# Designing a minibinder for bacterial D-aminoacyl-tRNA deacylase

Target sequence: MRLIIQRSKQAQVSINNKISGEITHGLVLLVGIEAADTQEDVDYLVRKVCNMRIFSDEADKMNLSVQDVGGEILSISQFTLHADTKKGNRPSFTQAAKPEAAIPLYDSFNKGLAANGLRVETGEFGADMQVSLVNDGPVTISIDSKNK

Starting binder: SDTITLRLKKDGSMEIFNEDGEVLLRIDEKGDSVLFVKNIKDEAAQELIEAVLEGFFSKPVKISDLQ

Structure prediction before any mutation:
């Protein structure tokens, strides 16, 4: 399971030119689920998102978590691309989960964040989505639960 | 400017735009081609694109290393 985490000011997701979810400050997450993913991968990434110290304190040091600053989550399903590439000249999207396997894990991930007290806003799984975000930083983090 | 827009299609294609509407990254639905601008001035947009490309190459990516 892979996340791209973007520290953000205002951010929104829209579907058919209508806002489906929005935040004022926090994190935009791009969430990629692979066929081999389990609840263990979900739980690991929930802990990382909630506890990472990527927000600045009063001394301008990144000592605060999204929870410490009362930040919100805009969670976006991504990496539903079914790319099967061998070694060679192409990137690999191997093992992307099908929707029926991905949706329960994605829902569990969002619920896990909410269970930690975070407000979680979402788009719609499998929709055409437009995500607009105002960068805060920049701070961009990539995490792969299979490569700790 | 500080605003980035992502367009995520249900066919699996993705685009990333800057505030001026310039396409910085495009990934097609086949996953066979990745188009990106080699001279990205916005550091935040560059970091996001490098994170996306890391997924493609299954290793850390710097755009300067691909030129």
């Amino acid at each position: 399971m892979r996340l791209i985490i973007q520290r953000s000011k205002q951010a929104q997701v829209s579907i058919n030119n209508k806002i489906s979810g929005e935040i004022t400050h926090g994190l935009v997450l791009l969430v990629g689920i692979e066929a081999a993913d389990t609840q263990e991968d979900v739980d690991y990434l929930v802990r990382k998102v909630c506890n990472m110290r990527i927000f600045s304190d009063e001394a301008d040091k990144m000592n605060l978590s999204v929870q410490d600053v009362g930040g919100e989550i805009l969670s976006i399903s991504q990496f539903t691309l079914h790319a099967d590439t061998k070694k060679g000249n192409r990137p690999s999207f191997t093992q992307a989960a099908k929707p029926e396997a991905a949706i329960p894990l994605y829902d569990s991930f969002n619920k896990g964040l909410a269970a930690n007290g975070l407000r979680v806003e979402t788009g719609e799984f499998g929709a055409d989505m437009q995500v607009s975000l105002v960068n805060d930083g920049p701070v961009t983090i990539s995490i792969d639960s299979k490569n700790k | 400017s500080d605003t980035i827009t992502l367009r995520l299609k249900k066919d699996g294609s993705m685009e990333i735009f800057n505030e001026d509407g310039e396409v910085l990254l495009r990934i097609d639905e086949k996953g066979d081609s990745v188009l990106f601008v080699k001279n990205i001035k916005d550091e935040a947009a560059q970091e996001l694109i490098e994170a996306v490309l890391e997924g493609f190459f299954s290793k850390p990516v710097k755009i300067s290393d691909l030129q």

Every structure here is a prediction, and every binding outcome is inferred from those predictions rather than measured.

## G to A at position 55, F to H at position 56, S to G at position 58

The predicted effect of these binder replacements is positive, and this design becomes the parent. On the helix, A55 rests against target R2, which glycine only grazed. H56 brushes target L81 and A83, while G58 gives up a faint loop contact with target S92. Alanine's added surface and helix preference may help, but the replacements share the credit.

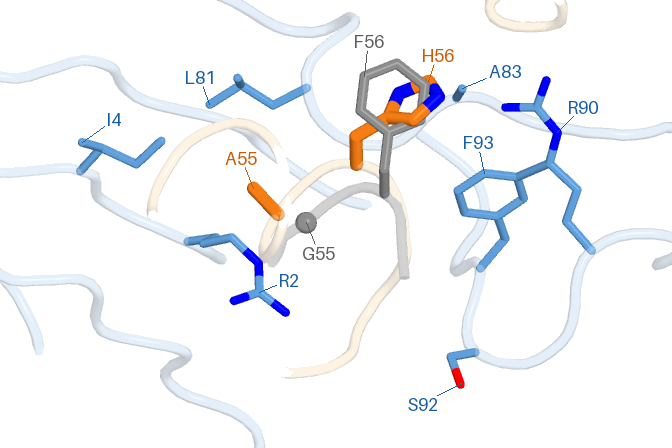
F to H at position 56 and G to A at position 55 near target R2, L81 and A83, with old side chains gray, new ones orange and target residues blue. Here and below, any dashes link polar atoms that lie close in one sampled model; the text follows the consensus of the predictions, so the two can differ.

## L to M at position 8, A to L at position 51

This design is predicted to bind worse, so the parent stays. M8 keeps the strand's backbone hydrogen bond to target M129 but shifts its packing to target L30, I76, Q78 and V131. On the helix, L51 reaches beyond target I4 to T140, I141 and S142. More contact is not automatically better, and the extra reach may disturb the fit.

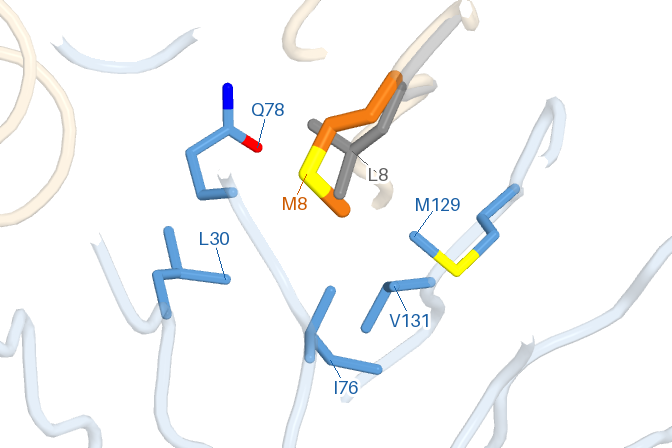
L to M at position 8, with target L30, I76, Q78, M129 and V131.

## S to G at position 13, E to K at position 54

Predicted binding is essentially unchanged, and neither replacement is kept. Position 13 has no lasting target contact either way. Binder E54 only skims target R2 and S142, and lysine skims just S142, which may explain why reversing the charge matters little.

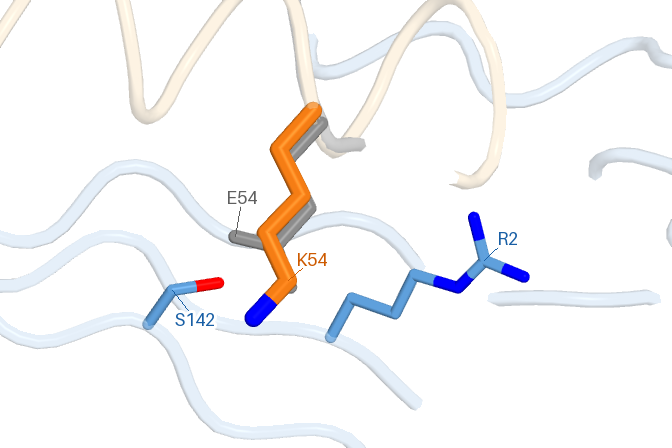
E to K at position 54, beside target R2 and S142.

## D to Q at position 2, K to F at position 9

The predicted effect is neutral, leaving the parent in place. Binder Q2 makes the same backbone hydrogen bond to target N135 as aspartate, a bond that needs no particular side chain. F9, like lysine, hardly reaches target A127 and D128.

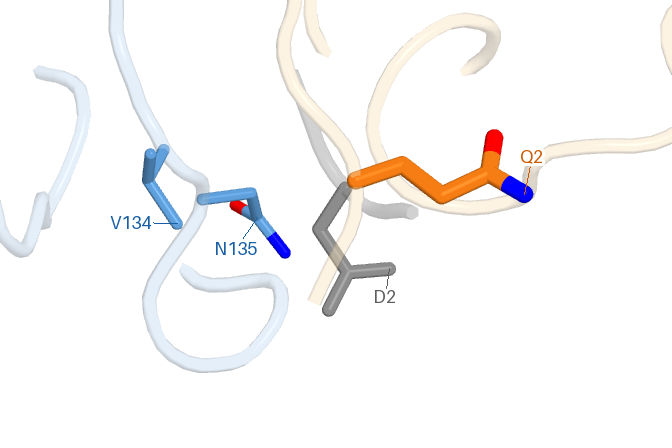
D to Q at position 2, next to target V134 and N135.

## L to H at position 8, L to V at position 48

The pair is predicted to destabilize the complex severely and is dropped. H8 retains its contacts with target M129 and adds Q78 and F79, but brings a polar ring into largely hydrophobic surroundings. V48 settles against target Q6, and binder I4 loses its packing with target L133. Either replacement could be responsible.

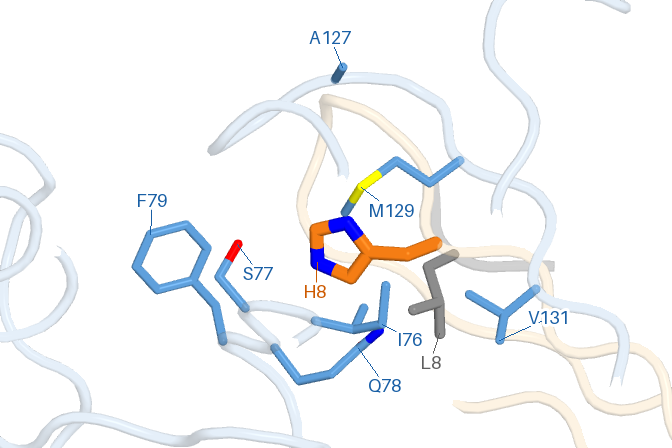
L to H at position 8, among target Q78, F79 and M129.

## L to A at position 8, L to G at position 48

Predicted binding is far worse, so the parent stands. A8 still contacts target M129, but G48 loses leucine's light contacts with target I4, Q6 and T140. Packing also disappears between binder A51 and target I4, and between binder I4 and target L133. Removing both leucines probably hollows out the hydrophobic interior, and glycine may weaken the helix.

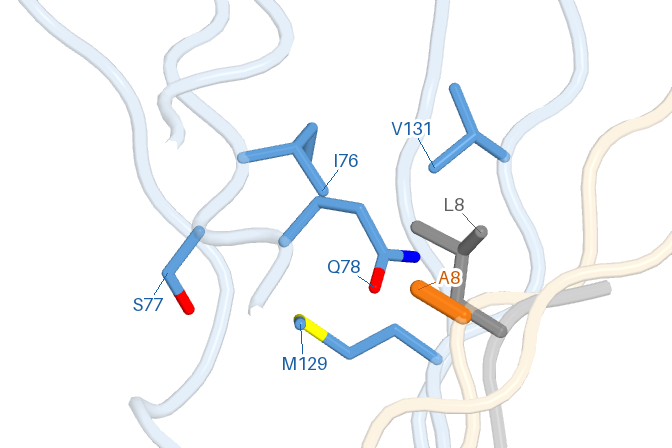
L to A at position 8, near target I76, Q78, M129 and V131.

## G to N at position 12, A to H at position 44

This design is predicted to bind about as well as the parent and is set aside. N12 hydrogen-bonds and leans on target T80, which glycine already bonded through its backbone. H44 meets target N135 and P138 just as alanine did, so the larger side chains find no new partners.

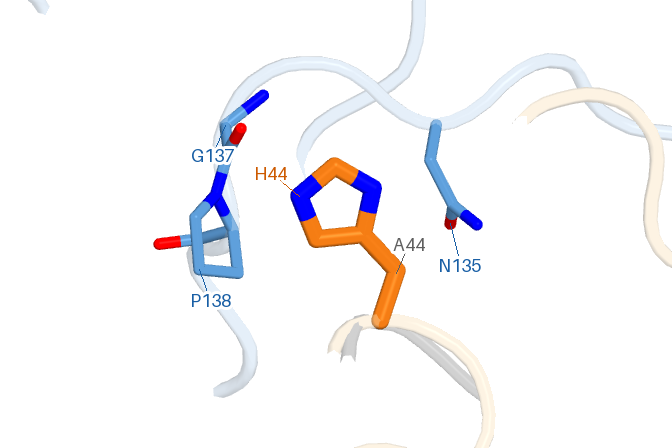
A to H at position 44, against target N135 and P138.

## E to M at position 47, A to F at position 55

These replacements are predicted to stabilize the complex, and both carry forward. M47 keeps glutamate's contact with target P138 and adds T140. F55 extends from target R2 to L3, I4 and S142, and gains a backbone hydrogen bond to R2. Nonpolar helix side chains plausibly cover this face of the target's sheet better, though neither is tested alone.

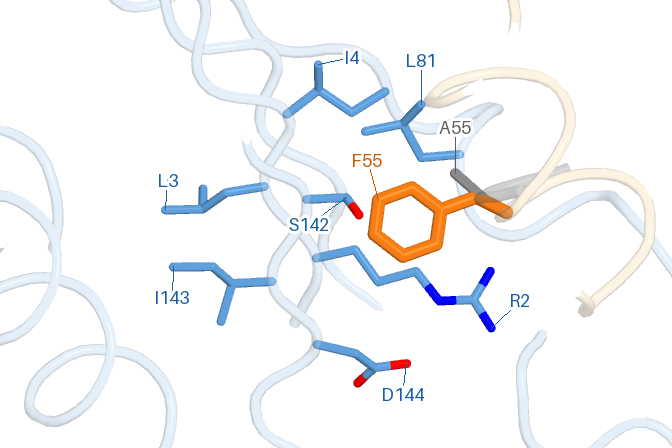
A to F at position 55, with target R2, L3, I4 and S142.

## I to L at position 4, R to K at position 7

The predicted effect is negligible, and the parent is retained. Binder L4 reproduces isoleucine's backbone bond and packing with target L133. K7 lies more closely against target Q130 than arginine did. Both replacements preserve the strand's chemistry.

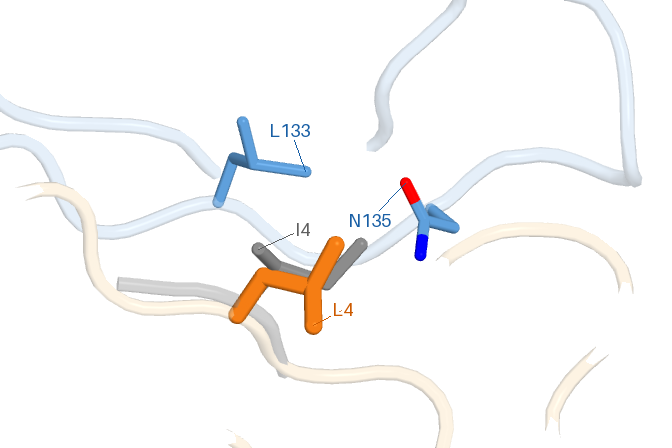
I to L at position 4, beside target L133 and N135.

## T to Y at position 5, L to V at position 6

Predicted binding holds steady, and neither is adopted. Y5 moves from target Q130 to S132. The shorter V6 loses packing with target L30 and V131 but keeps the backbone bond to V131, so preserved strand pairing may cushion the loss.

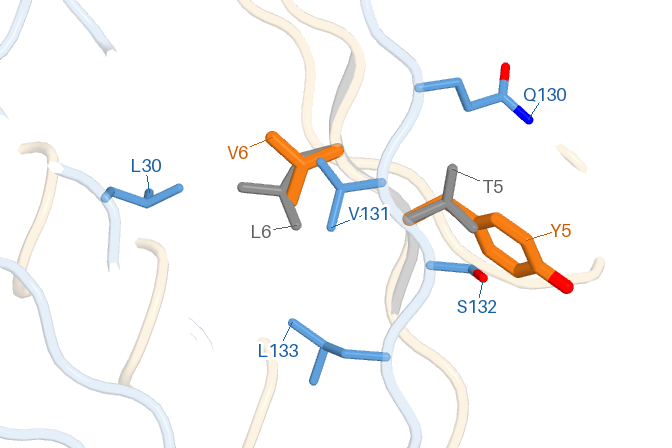
L to V at position 6 and T to Y at position 5, with target L30, Q130, V131 and S132.

## L to F at position 8, E to Y at position 43

The design is predicted to bind much like the parent, which stays. F8 adds packing with target L30, I76, Q78 and V131, while Y43 sits on target P138 as glutamate did. M8 reached those same residues in a poorer design, hinting that its companion L51 was the problem, although the parents differ.

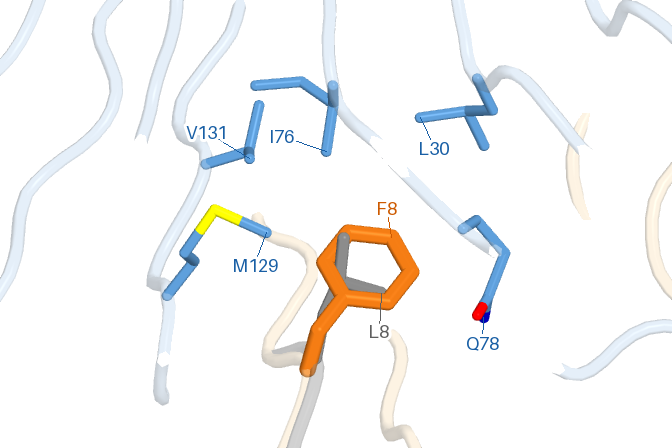
L to F at position 8, among target L30, I76, Q78 and V131.

## S to D at position 13, M to V at position 47

The predicted effect is negative, and the pair is discarded. V47 still touches target T140 but no longer P138, and valine is also less comfortable in a helix. D13, like serine, makes no stable target contact. That points toward position 47 without excluding an effect of the added charge.

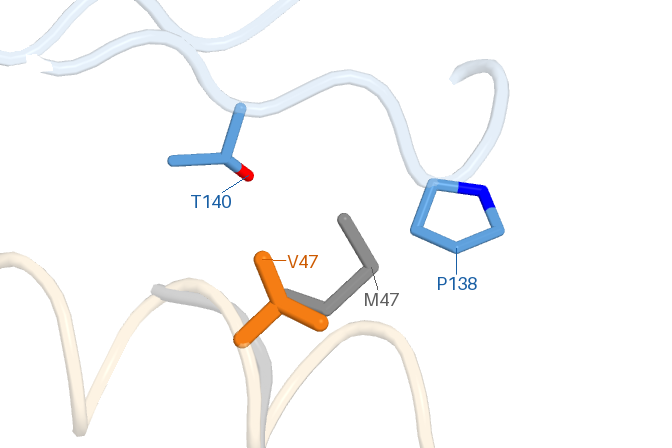
M to V at position 47, near target P138 and T140.

## V to Y at position 52, H to A at position 56

Little changes in predicted binding, so the parent continues. Y52 reaches past target I4 to L30, Q78 and L81, hydrogen-bonding to Q78. A56 gains a backbone bond to target T85, but binder F55 loses its bond to target R2. Gains and losses may cancel.

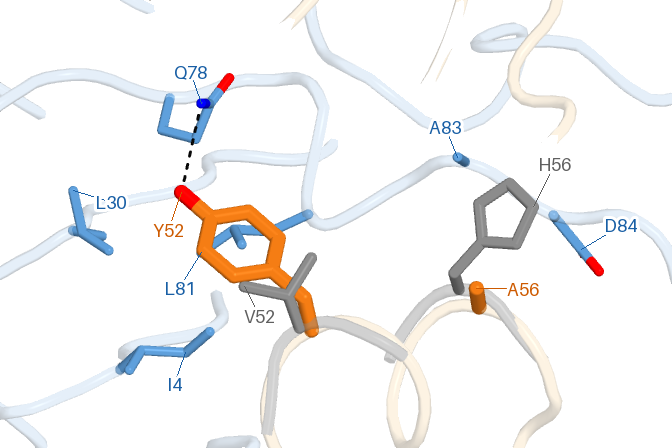
V to Y at position 52 and H to A at position 56, with target I4, L30, Q78, L81 and A83.

## E to T at position 43, G to N at position 58

The predicted effect is neutral, and neither carries forward. T43 preserves the contact with target P138. N58 hydrogen-bonds to target R2 where glycine had no steady partner, but such a loop bond may do little more than replace one to water.

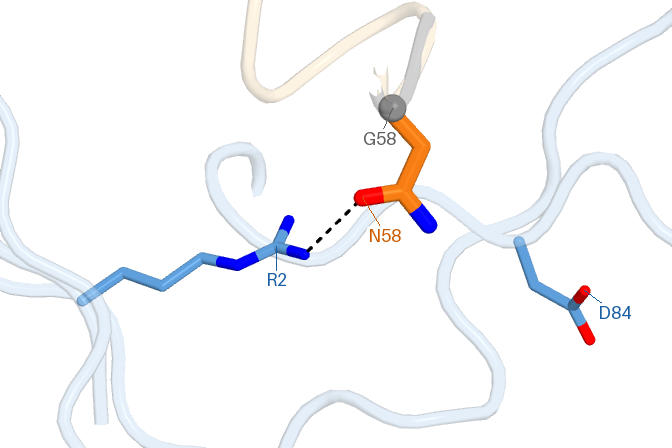
G to N at position 58, near target R2 and D84.

## E to L at position 43, F to W at position 55

Predicted stability is about the same, so the parent remains. L43 is another side chain that target P138 tolerates. W55 keeps packing with target R2 and I4, trades L3 and S142 for L30, V31, G32, Q78 and L81, and loses the backbone bond to R2. The larger ring fits differently without evident benefit.

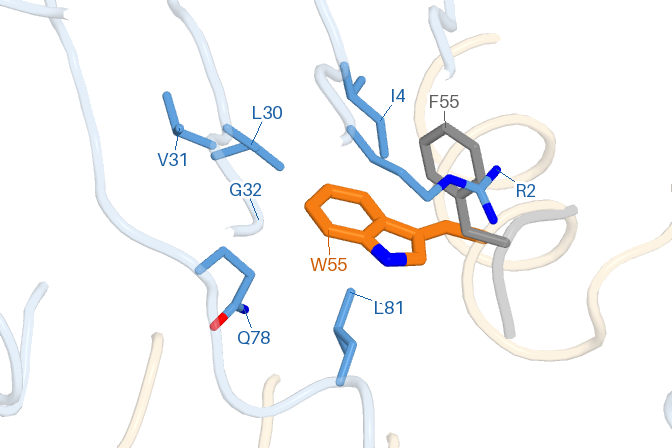
F to W at position 55, with target R2, I4, L30, Q78 and L81.

## D to N at position 11, F to A at position 55, G to D at position 58

This design is predicted to bind comparably and does not displace the parent. N11 loses a faint contact with target F79, and A55 only grazes target R2, I4 and L81. D58 forms a salt bridge with target R2, though close to the like-charged target D144. Either the bridge offsets the lost ring, or F55 contributes less than its contacts suggest.

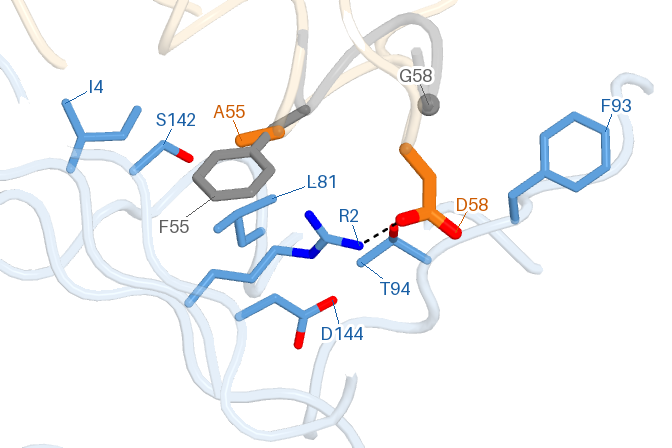
F to A at position 55 and G to D at position 58, with target R2, I4, L81 and D144.

## T to S at position 5, L to K at position 6, A to L at position 51

The predicted effect is strongly negative, and all are dropped. The binder cannot be placed reliably, so its new contacts are unknown. In the parent, T5 meets target Q130, L6 meets target L30 and V131, and A51 meets target I4. Burying a lysine at that hydrophobic strand site is a likely cost, and L51 again accompanies a loss.

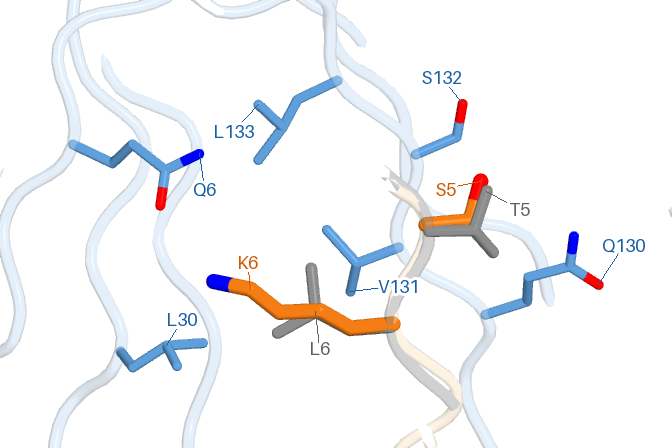
L to K at position 6 and T to S at position 5, near target L30, Q130 and V131.

## V to T at position 34, A to S at position 45

This design is predicted to bind better and becomes the parent. Neither strand position 34 nor helix position 45 steadily touches the target, before or after. The binder shifts, with D2 gaining a hydrogen bond to target N135, A44 regaining target P138 and L6 leaving target L30. The effect seems indirect, and the contacts do not clearly explain it.

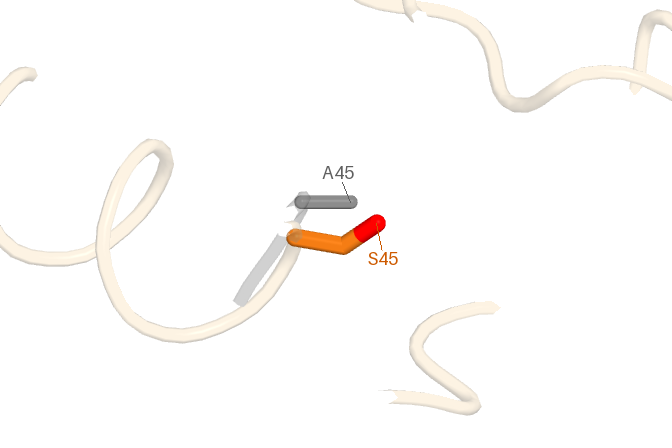
A to S at position 45, with no target residue close enough to show.

## D to E at position 2, I to L at position 4

Predicted binding hardly moves, and the parent is kept. E2 retains the backbone pairing with target N135 while losing an additional hydrogen bond to it. Binder L4 again matches isoleucine against target L133.

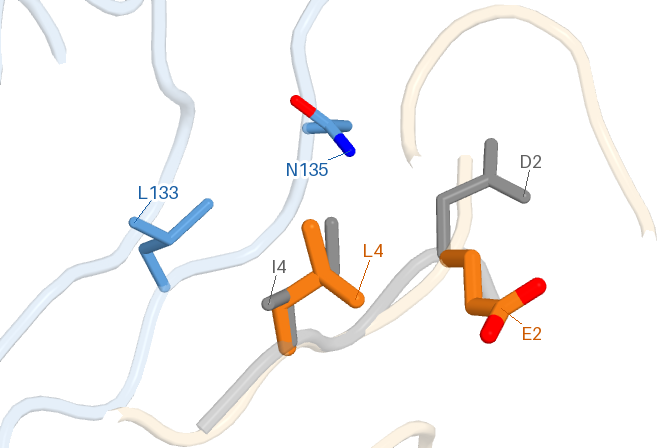
I to L at position 4 and D to E at position 2, beside target L133 and N135.

## The resulting binder

The best design carries T34, S45, M47, F55, H56 and G58. It has a confidently modelled interface and is predicted to bind far better than the start.

Final binder: SDTITLRLKKDGSMEIFNEDGEVLLRIDEKGDSTLFVKNIKDEASQMLIEAVLEFHFGKPVKISDLQ

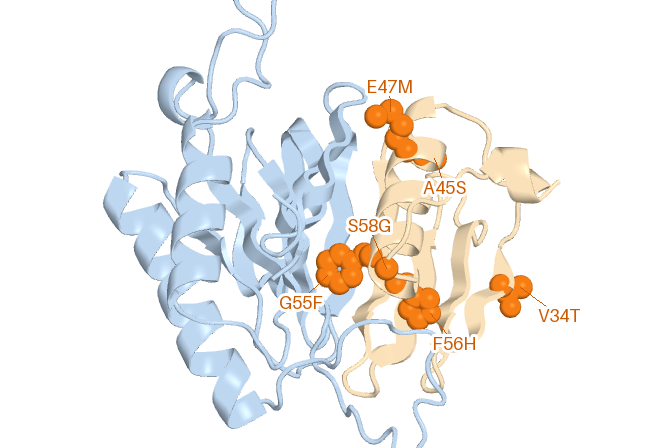
The whole complex, with the target pale blue, the binder pale orange and side chains that differ from the start as orange spheres.

## What this target wants

The predictions favor a binder strand whose positions 2, 4, 6 and 8 pair through the backbone with target N135, L133, V131 and M129. Position 2 accepts D, Q or E. The others suit hydrophobic side chains: I or L at 4, L or V at 6, and L or F at 8.

On the helix, they favor M47 across target P138 and T140, with a small A51 and a hydrophobic residue at 52 over target I4. An aromatic at 55 covers target R2 and I4, though alanine does comparably in a design with D58. Position 43 is permissive, and T34 with S45 helps from outside the interface.

The predictions disfavor designs containing K6, H or A at 8, V47, V or G at 48, or L51. Each came with other replacements, so individual blame remains uncertain.